A tyrosine on an exposed strand sat at the heart of this site, offering a binder both an aromatic face and a hydrogen-bonding partner. It belonged to a DUF2147 domain-containing protein from Hyphomicrobiales, the target for a series of variants of a 63-residue minibinder.

Target: MPGSRWWLPWAAILAGLLVGLPTGPASAQTSSAQDILGVWAEDDGQLKFEVHEVDKTYEARIIHSARVMEADGRTFRADTLNPDPALRGRNLRGTVILSGLRWDQEGRYWEGGSLYDGSSGRTYSAYVSLVNGHRELRGYLGIPLLGQPIILRRAR

Starting binder: EKEQLKIKPLGPKNPDGSEDLDGFLYVYRDADGELQPDVYTIAEAETNPEARAIYEILLRQLQ

Here is the predicted structure of the unmutated complex.
């Protein structure tokens, strides 16, 4: 049952919001971009990662991901499904799950990202926003069966 | 306006850098200025006129 469409009024979706772009100093913009940094975890314990800055982009490394654990829940799987044969021998511990995220000042969110899913060997488009006073990270992923964002809370 | 309401592709990325279009993200701001993205699938655009209208805008952007 696709619940995400039933709680959003359709008329508000197409209304143009003319938000004046700031013509002032860029310092507030830079501060918002860095709010993604830190450790984020889902409430159900399925995913936990740490975001750090790489040049002008942001990356997330796995701390825990149920999707890539062995049945014991403690042992990370090898990256055997990676499309690059040279990487298939590596372990998935601490690998980059999100990469290429860039801050978009107009939308006040991060775009252009890629999610690597070691459990399938596939990569998906990824967008990130922070809500609820920057306490919630919402990941919008190109996994069509989900149809909803992944929600993480700041853990550290 | 369209440029203030962003429409972004969602889907698998292929190793050659190309991207399959399985869904899309519609990004708008509510009355409080909060980002309110909504996720649609391509299948929804076949039966939902609002999703189809957004999808048609996206297709023009990708040309």
């Amino acid at each position: 049952m696709p619940g995400s469409r039933w709680w959003l009024p359709w008329a508000a979706i197409l209304a143009g919001l003319l938000v004046g772009l700031p013509t002032g100093p860029a310092s507030a913009q830079t501060s918002s971009a860095q709010d993604i940094l830190g450790v984020w975890a889902e409430d159900d314990g399925q995913l936990k990662f740490e975001v750090h800055e790489v040049d002008k982009t942001y990356e997330a490394r796995i701390i825990h991901s149920a999707r890539v654990m062995e049945a014991d829940g403690r042992t990370f799987r090898a990256d055997t499904l990676n499309p690059d044969p040279a990487l298939r021998g590596r372990n998935l511990r601490g690998t980059v799950i999100l990469s290429g995220l860039r801050w978009d000042q107009e939308g006040r969110y991060w775009e252009g990202g890629s999610l690597y899913d070691g459990s399938s060997g596939r990569t998906y488009s990824a967008y990130v926003s922070l809500v609820n006073g920057h306490r919630e990270l919402r990941g919008y992923l190109g996994i069509p069966l989900l149809g909803q964002p992944i929600i993480l809370r700041r853990a550290r | 306006e369209k440029e203030q309401l962003k429409i972004k592709p969602l889907g698998p990325k292929n190793p050659d850098g190309s991207e399959d279009l399985d869904g899309f993200l519609y990004v708008y701001r509510d009355a409080d200025g909060e980002l309110q993205p909504d996720v649609y699938t391509i299948a929804e655009a076949e039966t939902n006129p609002e999703a189809r209208a957004i999808y048609e805008i996206l297709l023009r952007q990708l040309q």

All structures and binding changes here were computed, with nothing measured in a lab.

That tyrosine was Y127, and binder residues K8, P9, L10 and L25 gathered around it. To one side, the binder's loop ran along target T123 to S125; to the other, its strands reached target D104, Y109 and Y140. Each design put one mutation into the template, meaning the best binder up to that point.

The G33E form was predicted to perform worse against the target than the starting template. G33, in the binder's third strand, had no steady target contact, and the variant could not be placed reliably. Lost contacts did not explain this, though the fold may have needed glycine's backbone freedom.

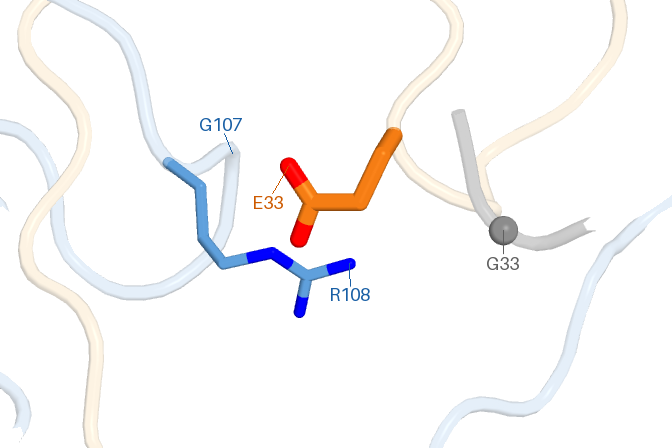
G33E overlaid on the template's pose near target G107 and R108, with the old side chain gray, the new one orange and target residues blue. Only one of the repeated predictions is pictured each time, with dashes for its possible hydrogen bonds; the text counts only contacts that most of the models share.

In the binder's loop, G11H reduced predicted binding. The glycine backbone had hydrogen-bonded to target S125, including a main-chain pairing, while histidine left the docking uncertain. Such a close approach probably left little room for a side chain.

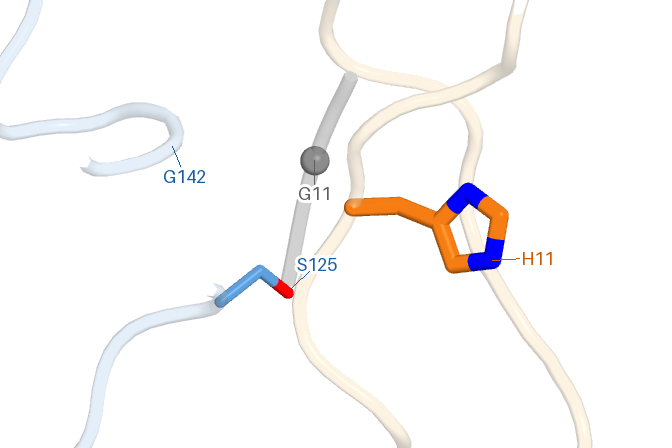
G11H with target S125 and G142.

As a result of E50M, predicted affinity was neither gained nor lost. Neither residue made steady target contact from the binder's second helix. Binder V27 picked up a contact with target Y109, but the template stayed as it was.

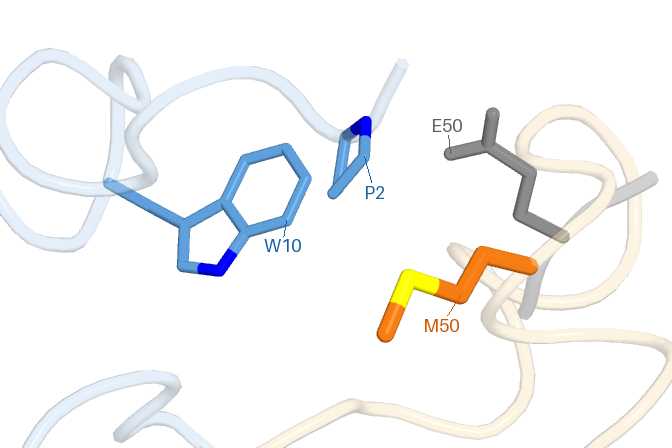
E50M with target P2 and W10.

The modelled complex bearing L25T was likely looser than the template's. From the binder's second strand, L25 had rested against target Y127 and Y140; with threonine, no dependable arrangement emerged. A shorter, more polar side chain presumably covered those rings poorly.

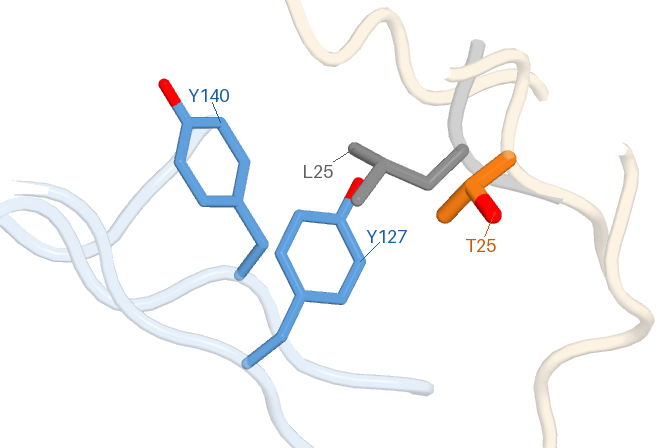
L25T with target Y127 and Y140.

The computed effect of L10V on binding was unfavorable. L10, in the binder's first strand, had lain against target Y127 and G142, and the valine variant had no clear placement. Valine kept the hydrophobic character, so its shorter reach or its branching near the backbone was the likelier problem.

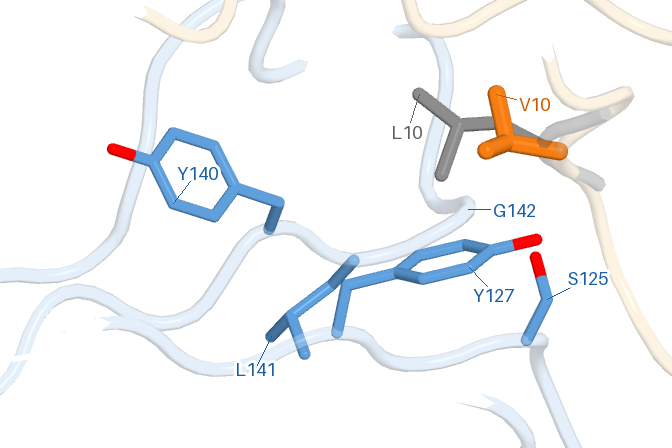
L10V overlaid on the template's pose, with target Y127, Y140, L141 and G142.

The D22L form performed far better than the template in the prediction. On the binder's second strand, aspartate had sat against target P144, whereas leucine only grazed G142, I143, P144 and L146. The binder shifted: its K6 gained a salt bridge to target E106, its V27 met Y109, and its V39 left G147. With leucine touching so lightly, the benefit plausibly came from removing a charge beside a nonpolar loop. This design became the template.

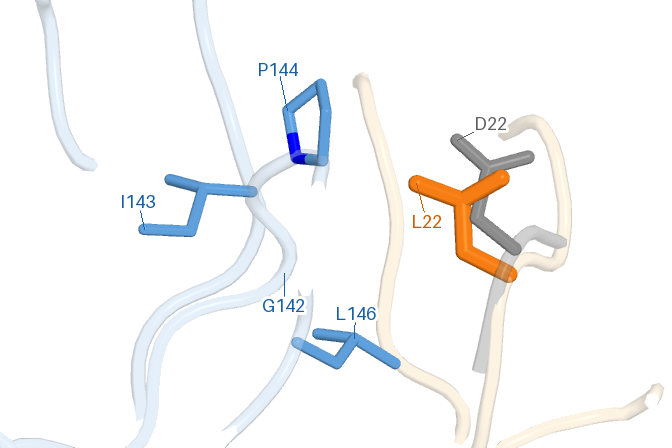
D22L with target G142, I143, P144 and L146.

In this binder, K6I sharply reduced predicted binding. The first-strand lysine had formed salt bridges with target D104 and E106, and isoleucine kept only the contact with Y109. The binder moved, bringing its Y40 and E44 to target R5, but that apparently could not replace a positive charge at the acidic patch.

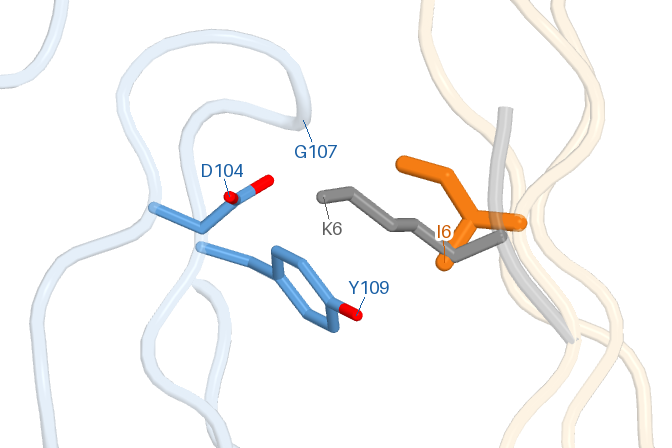
K6I with target D104, G107 and Y109, the template overlaid on the new pose.

With P12A, predicted affinity was lost. Both residues touched target Y124 from the binder's loop, but the pose changed. Binder N14 and D20 gained contacts with target R122, while binder K13 lost its hydrogen bonds to G113 and S114, and L10 came off G142. Alanine may have been too small or too flexible to hold the loop in place.

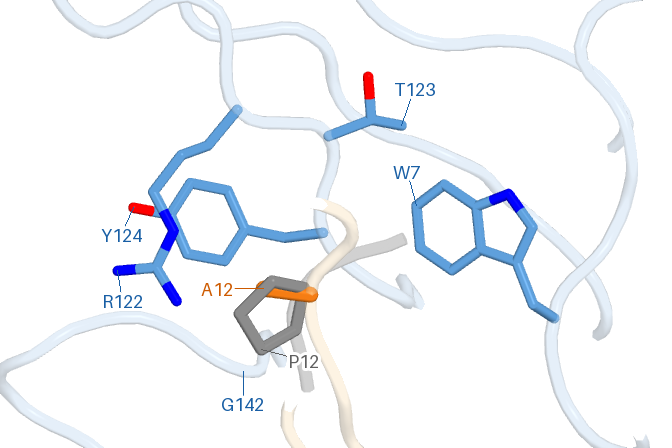
P12A with target R122, T123 and Y124, the template overlaid on the new pose.

The complex carrying G11P was predicted to be far looser than the template's. Glycine's hydrogen bonds to target S125 gave way to a model with no trustworthy docking. Proline lacks a backbone NH and restricts the chain, so like histidine it probably disturbed the close pairing.

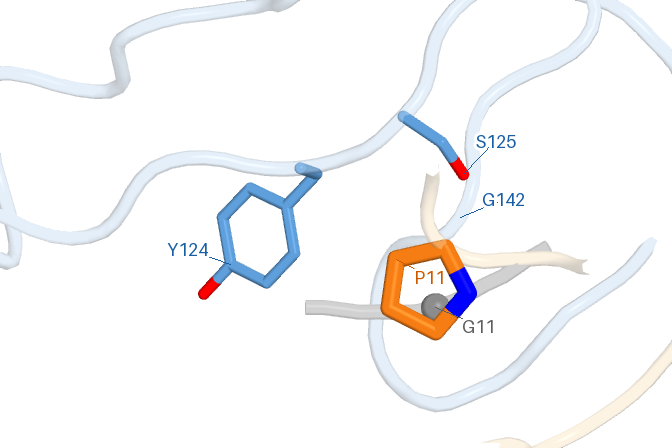
G11P overlaid on the template's pose, with target Y124, S125 and G142.

For L10G, the computed effect was strongly unfavorable. In this template, binder L10 had nestled against target Y127, L141 and G142, and without its side chain the binder found no convincing position. Together with the valine result, this suggested that leucine's full bulk served as an anchor.

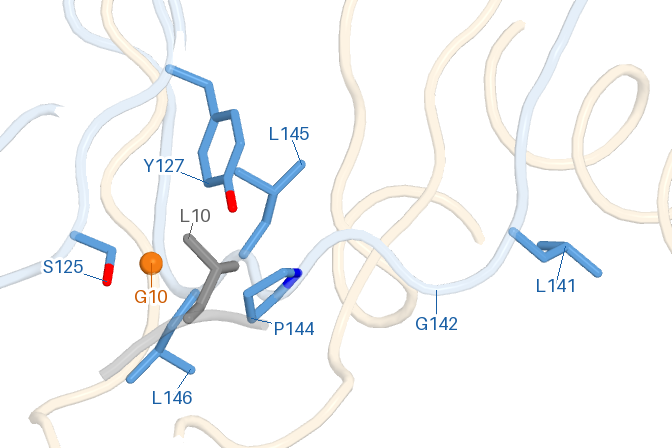
L10G with target Y127, L141, G142 and L146.

Against the target, the L35I form was predicted to do far better than the template. Both side chains lay against target G107 and R108 from the binder's third strand, so the contacts did not explain the gain. Isoleucine's preference for strands may have helped. L35I was carried forward alongside D22L.

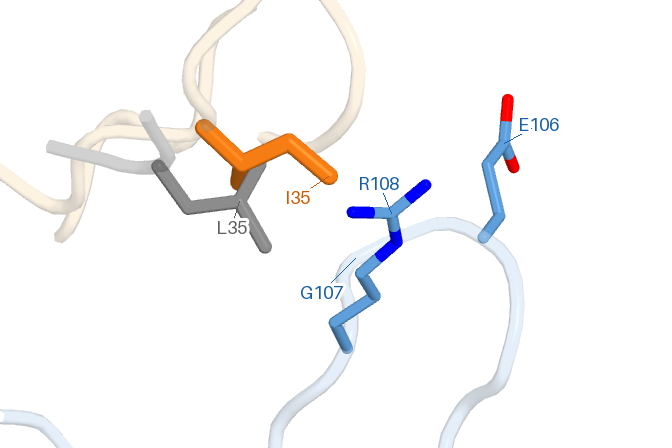
L35I with target E106, G107 and R108.

L25M greatly reduced modelled binding. Methionine kept leucine's contacts with target Y127 and Y140 and also reached Y109, while binder K6 lost its packing against E106 and binder L22 left L146. Touching more rings was no advantage here; the spot seemed to prefer leucine's compact, branched shape to a flexible chain.

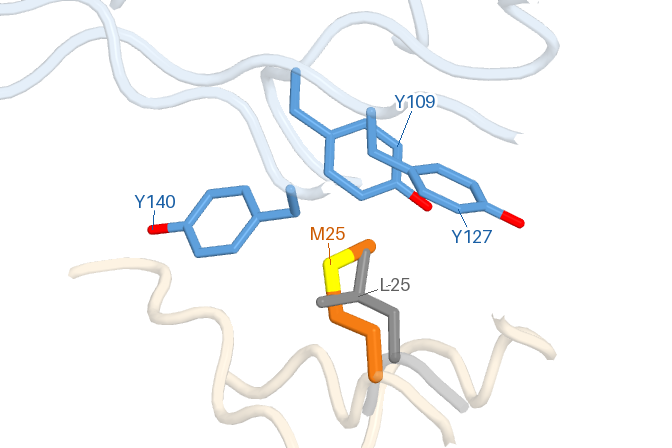
L25M with target Y109, Y127 and Y140.

As a result of P37Y, predicted affinity was gained. Proline, in the binder's third strand, had touched only target Y140. Tyrosine kept that contact, extended to Y109 and S129, and hydrogen-bonded to the backbone of G107 and R108. Elsewhere, binder L10 reached target L146 and binder V39 met Y140, although K6 slipped off Y109. A ring with a polar tip plausibly suited this aromatic patch edged by exposed backbone. P37Y joined the template.

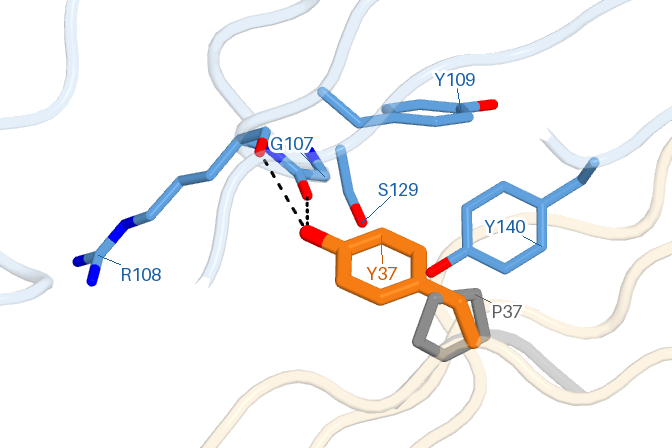
P37Y with target G107, R108, Y109, S129 and Y140.

The modelled complex with L5I was likely no tighter or looser than the template's. Either first-strand residue leaned on target E106. Binder K6 lost its contacts with E106, salt bridge included, at no evident cost, perhaps because its bridge to D104 remained. The template kept L5.

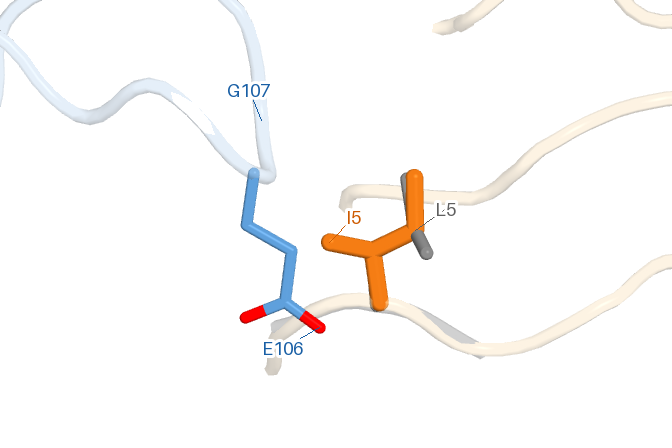
L5I with target E106 and G107.

The computed effect of L22S was essentially null. Serine sat against target P144, replacing leucine's glancing contacts along that loop. Other contacts were traded: binder L10 and T41 left target L146, for example, while binder P12 met P144 and V39 met G147. This supported the idea that losing aspartate had mattered more than gaining leucine. L22 stayed.

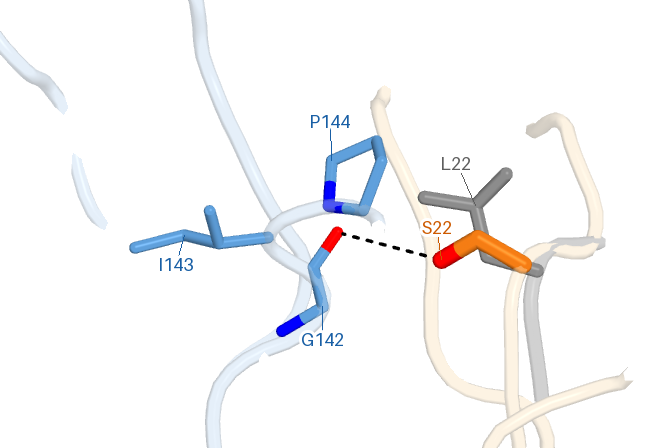
L22S with target G142, I143 and P144.

The E19L form was predicted to perform on a par with the template and was not kept. In the binder's loop, glutamate had hydrogen-bonded to target S125, which leucine merely brushed. That bond appeared dispensable, possibly because binder G11 already engaged the same serine.

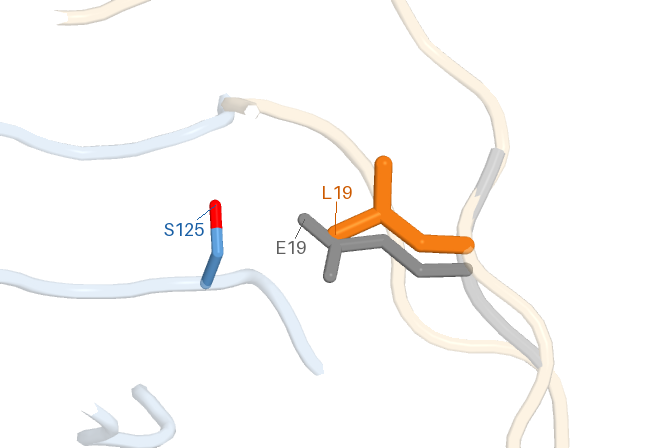
E19L with target S125.

P12I did not appreciably alter predicted binding, so proline was retained. Isoleucine rested on target Y124 just as proline had. Set beside alanine, this suggested that the position needed some bulk or backbone restraint, which either residue could supply.

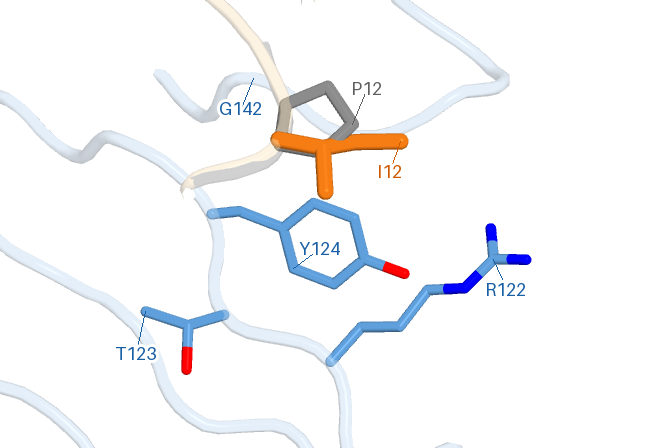
P12I with target R122, T123, Y124 and G142.

With V27F, a great deal of predicted affinity was lost. Both residues contacted target Y109 from the binder's second strand, but binder L5, L10 and I35 lost their respective contacts with E106, L141 and G107. The larger ring probably propped the surfaces apart.

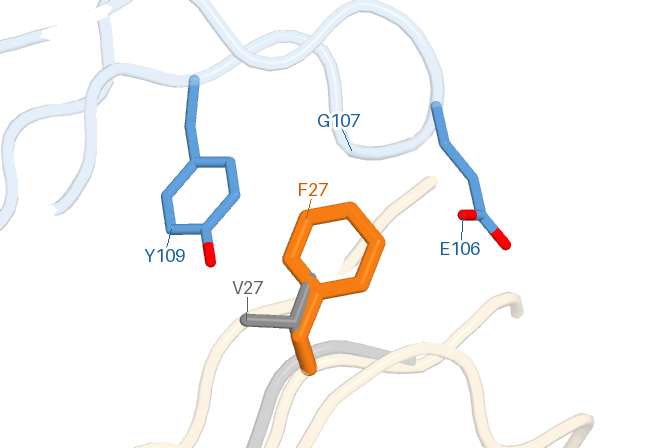
V27F with target E106, G107 and Y109.

The complex bearing L25S was expected to be far looser than the template's. Binder L25 had by then been in contact with target Y109, Y127 and Y140, and serine left the binding mode unresolved. As with threonine, a small polar group seemed unable to fill the space among those rings.

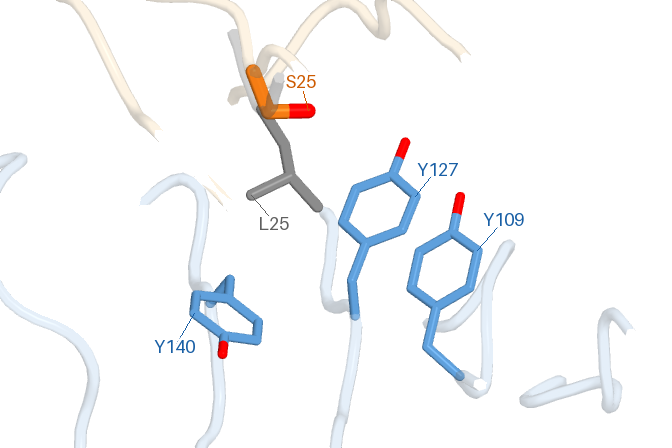
L25S overlaid on the template's pose, with target Y109, Y127 and Y140.

The best design overall combined D22L, L35I and P37Y. It was predicted to bind far better than the start, with a confidently modelled interface.

Best binder: EKEQLKIKPLGPKNPDGSEDLLGFLYVYRDADGEIQYDVYTIAEAETNPEARAIYEILLRQLQ

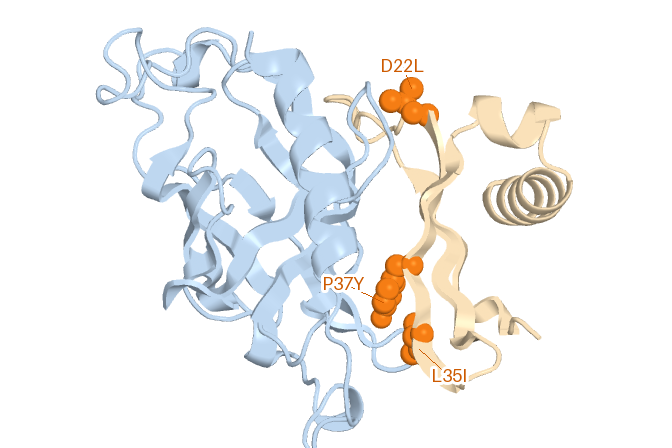
The whole complex, with the target pale blue, the binder pale orange and the side chains from D22L, L35I and P37Y as orange spheres.

For this target, the predictions favored a closely fitted nonpolar core over Y109, Y127 and Y140. On the binder, that meant leucine at 10 and 25, a compact valine at 27, isoleucine at 35, and a tyrosine at 37 that could also reach the target's backbone. Around the core, they favored glycine at 11 for pairing with target S125, lysine at 6 facing target D104 and E106, and proline or isoleucine at 12 against target Y124. Binder position 22 did better uncharged, with leucine and serine serving about equally, while 5, 19 and 50 tolerated the substitutions tried.

The predictions argued against aspartate beside the target's P144 loop, shortening either core leucine, methionine at binder position 25 and a bulky ring at 27. They also disfavored giving up the lysine at 6, trimming 12 to alanine, and the tested replacements of glycine at 11 and 33.